Designing a minibinder against p063, one mutation at a time

The starting design is an 88-residue minibinder that lies against its target, p063, using its first helix, its first strand and the loop between them. The structures and binding outcomes described here come from computational prediction, not from experiment.

Target sequence: MNRIVASAVRYNGITFSMPAPARHSDILRPLYDLSETTAICCEQGFLTDTGEFLGRIGAKQLVKDMSQPTIRDTHRTELFSEDLW

Starting binder sequence: FNTLAYIIRAIARFAKANLYIPVFYKGVEITVDPLPGGRFKVTLKFEDGKEETVTVKDLKGLVEYLYEFLKNRFPNEELELDFEEAVQ

A model of the two together, with the target as the first chain:
């Protein structure tokens, strides 16, 4: 468990991800076209380099714990893709 | 909600839009890449690090391959798919 590498969303155990520099909107737009409910109700988060999904809070903690470089600090407890890329 | 069917429909919809978004589900990562001639490369990556690849001829072949893979991998999960809808 080392670092955040991708934007991701999770719904019903399914994780959709896109590597940096993609943002959640790049994933959500095509999902919305397929299913409005999936895009609205999914959990937005990130993938680690080991393939683990973390929500915004867990991902923020990982970035802090591992001292992963950031370019912005948007929110105290939640990570946003804009913080990393 | 039919999760396995949704996975197949999402991948097919992405491929029709020339989008190739990796999908992770219960220990398998499914990645699709385009190949010349309207073909696709399907890569399956498993938790133990094993990786399998297959080439499918077209969108119909992609949907059929994914159906068989998911049905065999998750035999206790419901999988009901409208193939005509998925490829159109």
């Amino acid at each position: 468990m080392n670092r955040i590498v991708a934007s991701a969303v999770r719904y019903n155990g399914i994780t959709f991800s896109m590597p940096a520099p993609a943002r959640h909107s790049d994933i959500l737009r095509p999902l919305y076209d397929l299913s409005e409910t999936t895009a609205i109700c999914c959990e937005q988060g990130f993938l680690t380099d080991t393939g683990e999904f973390l929500g915004r809070i867990g991902a923020k903690q990982l970035v802090k714990d591992m001292s992963q470089p950031t370019i912005r600090d948007t929110h105290r407890t939640e990570l946003f893709s804009e913080d990393l890329w | 909600f039919n999760t396995l069917a949704y996975i197949i429909r999402a991948i097919a919809r992405f491929a029709k839009a020339n989008l190739y978004i990796p999908v992770f589900y219960k220990g398998v990562e499914i990645t699709v890449d385009p190949l010349p001639g309207g073909r696709f490369k399907v890569t399956l990556k498993f938790e133990d690090g094993k990786e399998e690849t297959v080439t499918v001829k077209d969108l119909k072949g992609l949907v059929e391959y994914l159906y068989e893979f998911l049905k065999n991998r998750f035999p206790n999960e419901e999988l009901e798919l409208d193939f005509e809808e998925a490829v159109q």

Binder Pro22 and Phe24 form backbone hydrogen bonds with target Ser17 and Thr15, joining the two proteins along a strand edge. The binder's first helix covers target Ile14 and Phe16 on that same strand, along with Pro30, Leu31, Leu34 and Thr38 from the target's helical region. At the binder's N-terminus, Phe1 rests against target Tyr11 and Asn12.

The first trial, p.Phe14Asp, is predicted to be very harmful. Binder Phe14 projects from the first helix onto target Phe16, Pro30 and Leu31, all nonpolar. With aspartate there, the calculation finds no reliable bound arrangement, so there are no new contacts to compare. The likely cause is that a short, charged side chain cannot replace the ring's packing and is costly to strip of water. The starting design stays in place.

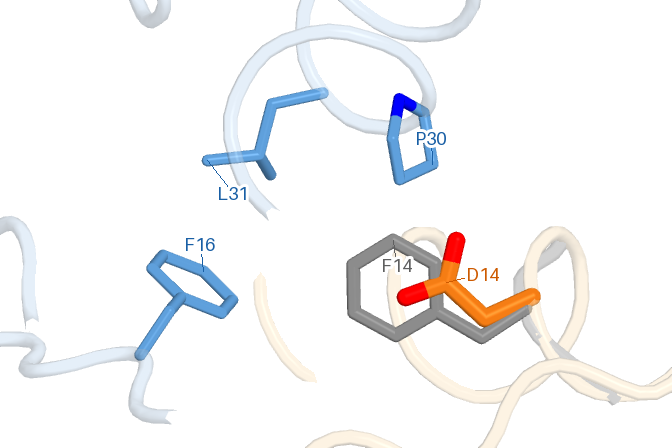
Binder p.Phe14Asp, overlaid on the earlier design's pose, with the old side chain in gray, the new one in orange and target Phe16, Pro30 and Leu31 in blue. Only one of the repeated predictions is pictured each time, with dashes for its possible hydrogen bonds; the discussion ignores those that don't recur across predictions.

With p.Phe24Ile, the modelled interaction gets stronger. This binder strand position keeps its backbone hydrogen bond to target Thr15 and its contact with target Leu47, although it stops packing against Thr15. Binder Ile21 also picks up target Pro30. Isoleucine branches at the beta carbon, which suits a strand, and it may offer a neater fit while still reaching the leucine. This variant becomes the best design so far.

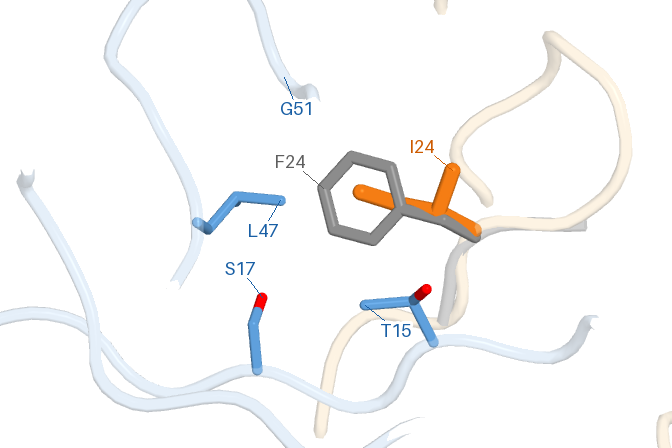
Binder p.Phe24Ile, shown with target Thr15, Ser17, Leu47 and Gly51.

Next, p.Phe1Ser is predicted to be harmless but no help. The binder's terminal ring lies on target Tyr11 and Asn12, whereas serine only grazes Asn12. A hydrogen bond appears between binder Thr3 and target Asn12, which could offset the loss, or the ring may contribute little to begin with. Phe1 is retained.

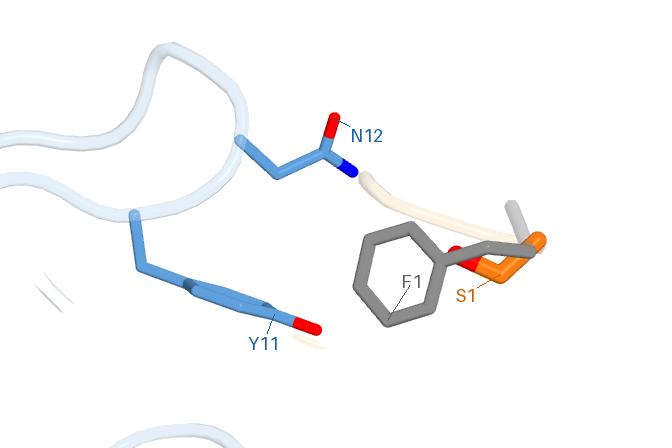
Binder p.Phe1Ser beside target Tyr11 and Asn12.

The mutation p.Phe1Thr leaves predicted binding about where it is. Threonine gives up the packing on target Tyr11 and Asn12 and makes no lasting contact of its own. No replacement hydrogen bond appears this time, which suggests that the terminal ring is dispensable. The mutation is not carried forward.

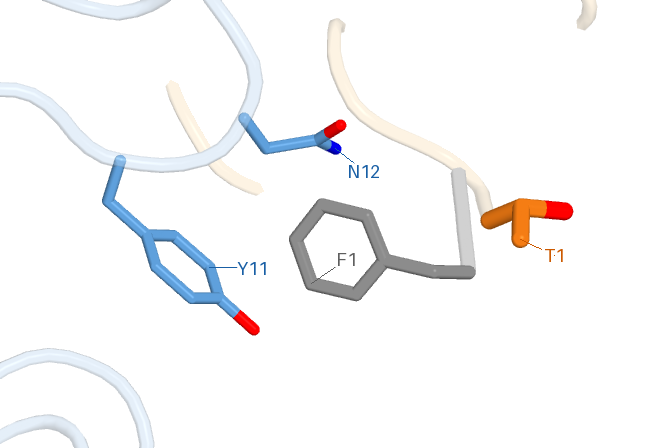
Binder p.Phe1Thr, with target Tyr11 and Asn12 drawn.

The calculation is indifferent to p.Arg13Lys. In the best design so far, this arginine on the binder's helix packs against target Leu34 and hydrogen bonds to the backbone of target Asp33. Lysine loses the hydrogen bond but lies against both residues. Each offers a long aliphatic stem with a positive tip, and that seems to serve equally well here. Arg13 stays.

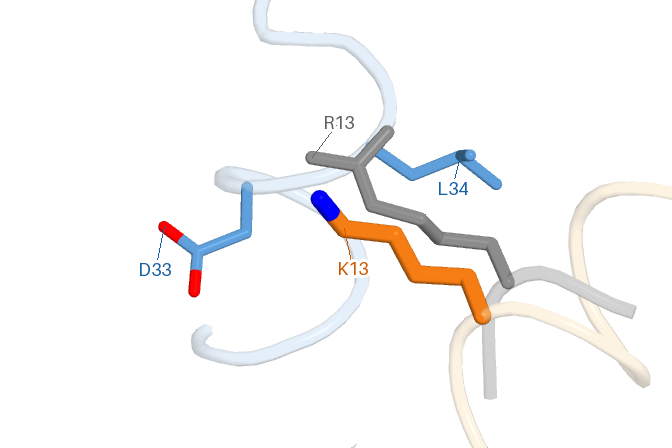
Binder p.Arg13Lys next to target Asp33 and Leu34.

The p.Tyr6Trp variant is predicted to bind more weakly. Tyr6, on the binder's helix, packs against target Ile14, Phe16, Leu34 and Thr38 and hydrogen bonds to Thr38. Tryptophan keeps that packing and adds target Leu31 and Ser35, but loses the hydrogen bond. Touching more of the target is therefore no guarantee of a better result, and the larger ring may sit awkwardly between the target's strand and helices. The mutation is dropped.

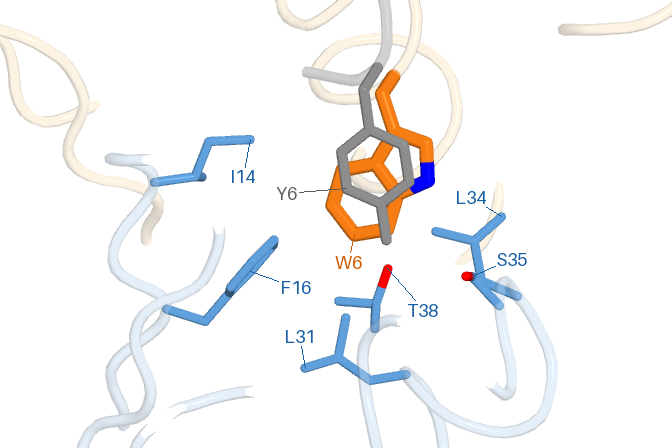
Binder p.Tyr6Trp among target Ile14, Phe16, Leu31, Leu34, Ser35 and Thr38.

For p.Phe1Asn, the modelled interaction is essentially unchanged. Asparagine has no stable contact with the target in place of the ring's packing on Tyr11 and Asn12. Binder Thr3 again hydrogen bonds to target Asn12, while binder Ile21 slips off target Pro30. Serine, threonine and asparagine all give the same outcome, so this end of the binder appears to bear little load. Phe1 remains.

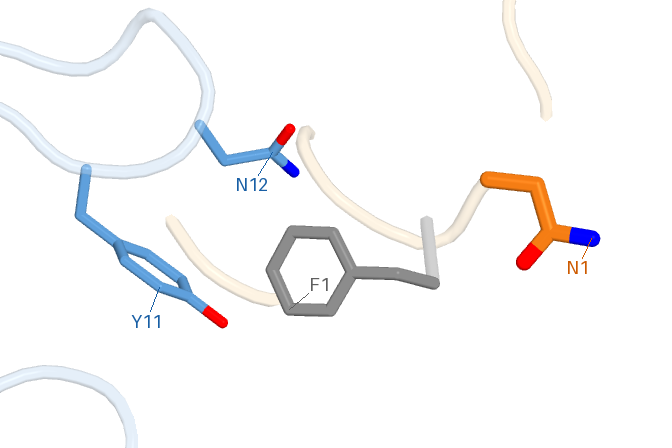
Binder p.Phe1Asn near target Tyr11 and Asn12.

The mutation p.Ile24Val is disfavored by the calculation. Valine preserves the binder's backbone hydrogen bond to target Thr15, but it is a carbon shorter and no longer reaches target Leu47. A new contact between binder Tyr6 and target Ser35 does not make up for this. Since valine is also beta-branched, the inference is that the position needs reach as well as a shape suited to a strand. Ile24 is kept.

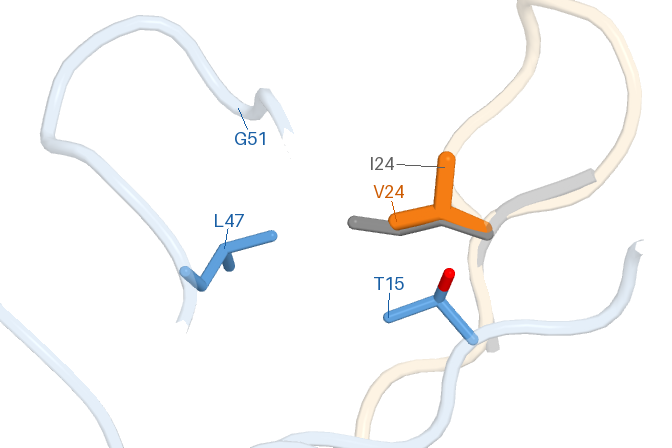
Binder p.Ile24Val, shown with target Thr15, Leu47 and Gly51.

With p.Ala10Gly, the modelled interaction gets weaker. The methyl group of Ala10, on the binder's helix, lightly touches target Phe16 and Leu34, and glycine retains only a faint contact with Leu34. Removing the methyl probably leaves a small gap, and glycine's flexibility also tends to destabilize helices. The alanine stays.

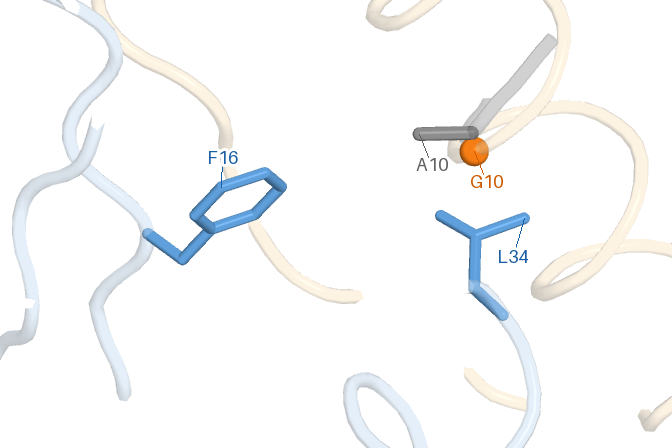
Binder p.Ala10Gly facing target Phe16 and Leu34.

The p.Ala10Lys variant is predicted to bind far more weakly. Where the binder's alanine just brushes target Phe16 and Leu34, lysine presses against both and against target Leu31. This puts a long, charged side chain among hydrophobic ones, probably causing crowding and an unfavorable burial of charge. Together with the glycine result, it points to a small nonpolar residue at this site, and Ala10 is retained.

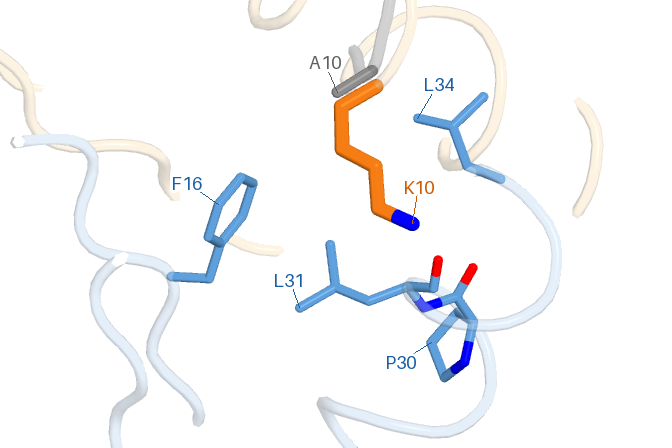
Binder p.Ala10Lys with target Phe16, Pro30, Leu31 and Leu34.

The calculation strongly disfavors p.Ile24Pro. Proline has no backbone NH to donate, and the binder loses both its hydrogen bond to target Thr15 and its packing on target Leu47, leaving only a slight touch on Thr15. The disturbance spreads, as binder Tyr25 leaves target Gly13 and Ile14 and binder Ile21 leaves target Pro30. Binder Tyr6, Arg9 and Leu19 find new contacts with target Tyr11, Leu34 and Met18, respectively, but these apparently cannot replace an intact strand pairing. The mutation is discarded.

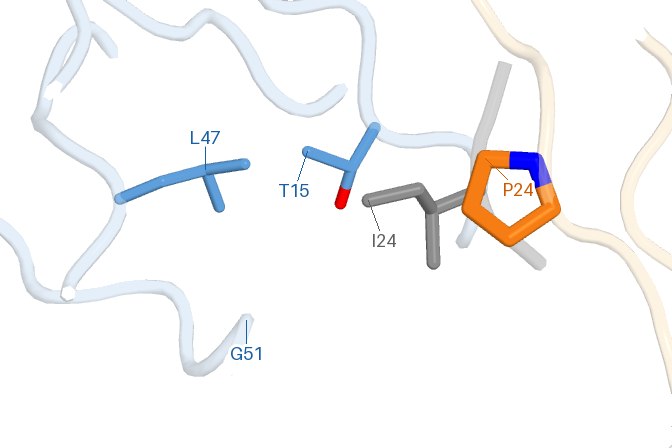
Binder p.Ile24Pro alongside target Thr15, Leu47 and Gly51.

In the next trial, p.Thr3Pro is predicted to be helpful. Proline packs on target Ile14, as the binder's threonine does, and binder Phe1 now touches Ile14 too. This position lies at the beginning of the first helix, where proline is often comfortable because its backbone NH is not needed for helical hydrogen bonding. Its rigid, nonpolar ring may steady the N-terminus against the target. The variant, which also carries Ile24, becomes the best design so far.

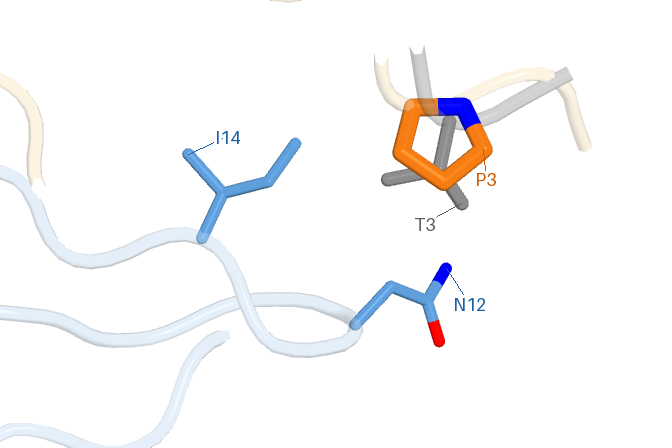
Binder p.Thr3Pro beside target Asn12 and Ile14.

The charge reversal p.Lys45Glu makes no appreciable difference to predicted binding. Position 45 lies on the binder's third strand, and neither lysine nor glutamate maintains contact with the target from there. That distance from the interface plausibly explains the result. Lys45 is left as it is.

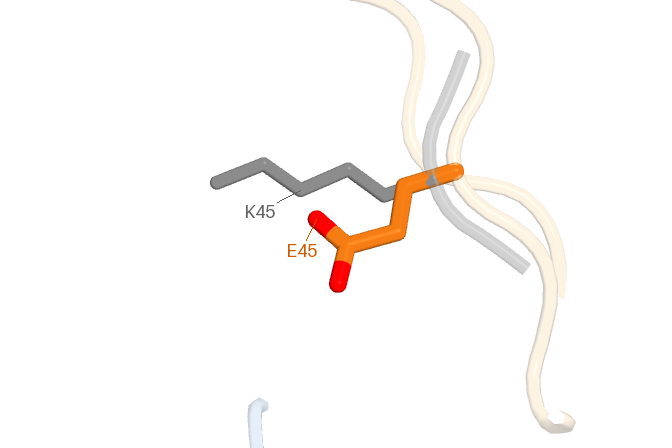
Binder p.Lys45Glu, with no target residue close enough to be drawn.

The p.Tyr6Phe variant is predicted to bind more tightly. Without the hydroxyl, the binder's ring loses its hydrogen bond to target Thr38 and its contact with target Ile14. It still packs on target Phe16, Leu34 and Thr38, and now reaches Leu31 and Ser35. Elsewhere, binder Arg9 gains target Leu34 and binder Tyr20 gains target Pro19, while binder Ile21 loses target Pro30.

Tryptophan also gives up the hydrogen bond and reaches Leu31 and Ser35, with the opposite outcome, so those changes alone cannot explain either result. A reasonable reading is that a compact, wholly nonpolar ring settles into this site better than a hydroxylated or bulkier one. Phe6 joins Pro3 and Ile24 in the best design so far.

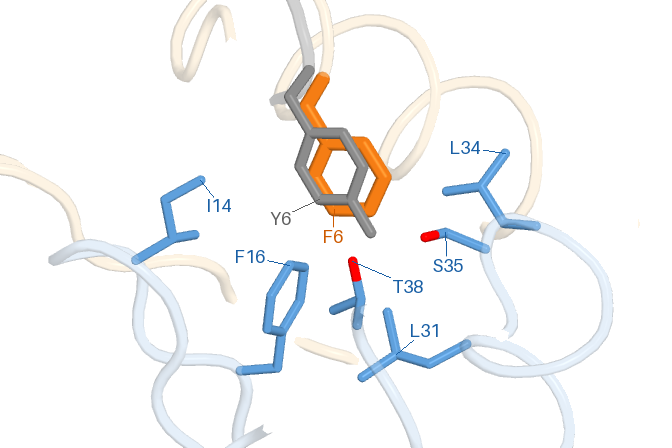
Binder p.Tyr6Phe among target Ile14, Phe16, Leu31, Leu34, Ser35 and Thr38.

The mutation p.Tyr25Phe comes out neutral in the calculation. On the binder's first strand, either ring packs against target Gly13 and Ile14. The hydroxyl has no hydrogen bond with the target to lose, and removing it leaves the packing partners the same, so it seems unimportant here. Tyr25 is retained.

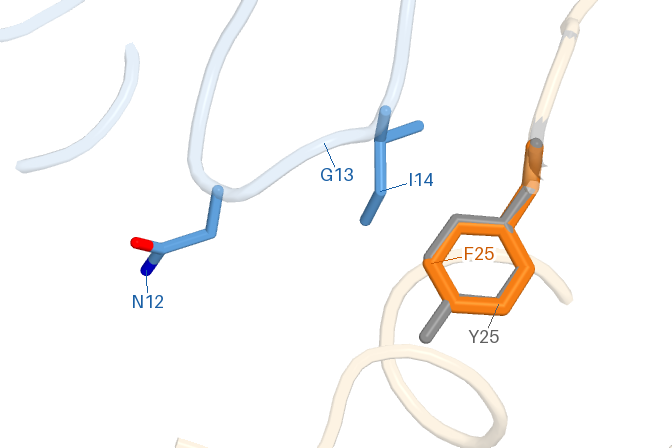
Binder p.Tyr25Phe next to target Asn12, Gly13 and Ile14.

With p.Arg9Tyr, the modelled interaction gets neither stronger nor weaker. Arg9, on the binder's helix, packs against target Leu34, which tyrosine only skims. That contact is probably peripheral, and an aromatic ring brings no evident advantage. The mutation is not adopted.

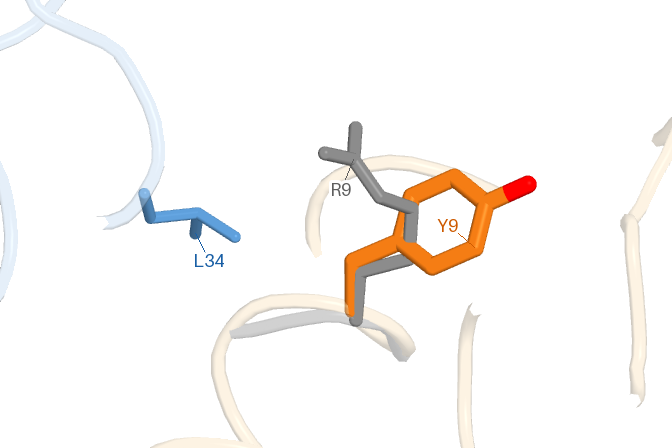
Binder p.Arg9Tyr near target Leu34.

The best design overall is p.Thr3Pro/p.Tyr6Phe/p.Phe24Ile. It is predicted to bind much more tightly than the starting design, and its interface is modelled with confidence.

Final binder sequence: FNPLAFIIRAIARFAKANLYIPVIYKGVEITVDPLPGGRFKVTLKFEDGKEETVTVKDLKGLVEYLYEFLKNRFPNEELELDFEEAVQ

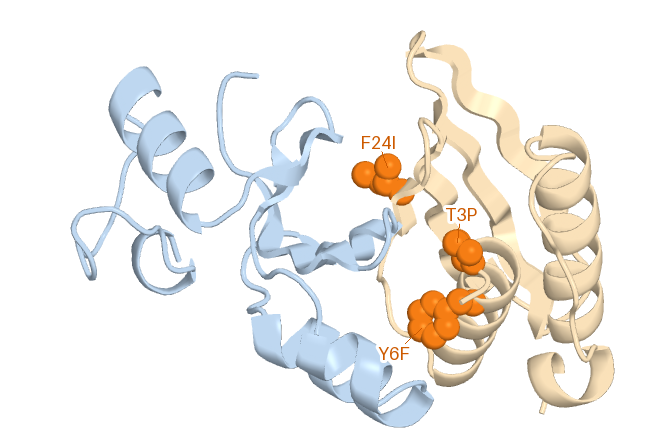
The final complex, with the target in pale blue, the binder in pale orange and the side chains that differ from the start as orange spheres.

Against this target, the predictions favor a binder that pairs with the exposed strand and covers the hydrophobic surface beside it. On the strand side, that means preserving the backbone hydrogen bonds from binder positions 22 and 24 to target Ser17 and Thr15. Isoleucine, which reaches target Leu47, is the preferred residue of those tried at position 24. On the binder's helix, the predictions favor phenylalanine at positions 6 and 14 over the patch formed by target Phe16, Pro30, Leu31 and Leu34, a small alanine between them at position 10, and proline at position 3 against target Ile14. Binder Ile7, Leu19, Tyr20, Ile21 and Val23 also pack at the interface, but their preferences are untested.

The predictions disfavor aspartate at binder position 14, lysine or glycine at 10, tryptophan at 6, and valine or especially proline at 24. Binder positions 1, 9, 13, 25 and 45 tolerate the substitutions tried without gaining from them, so the expected benefit lies in close nonpolar fit and an undisturbed strand pairing.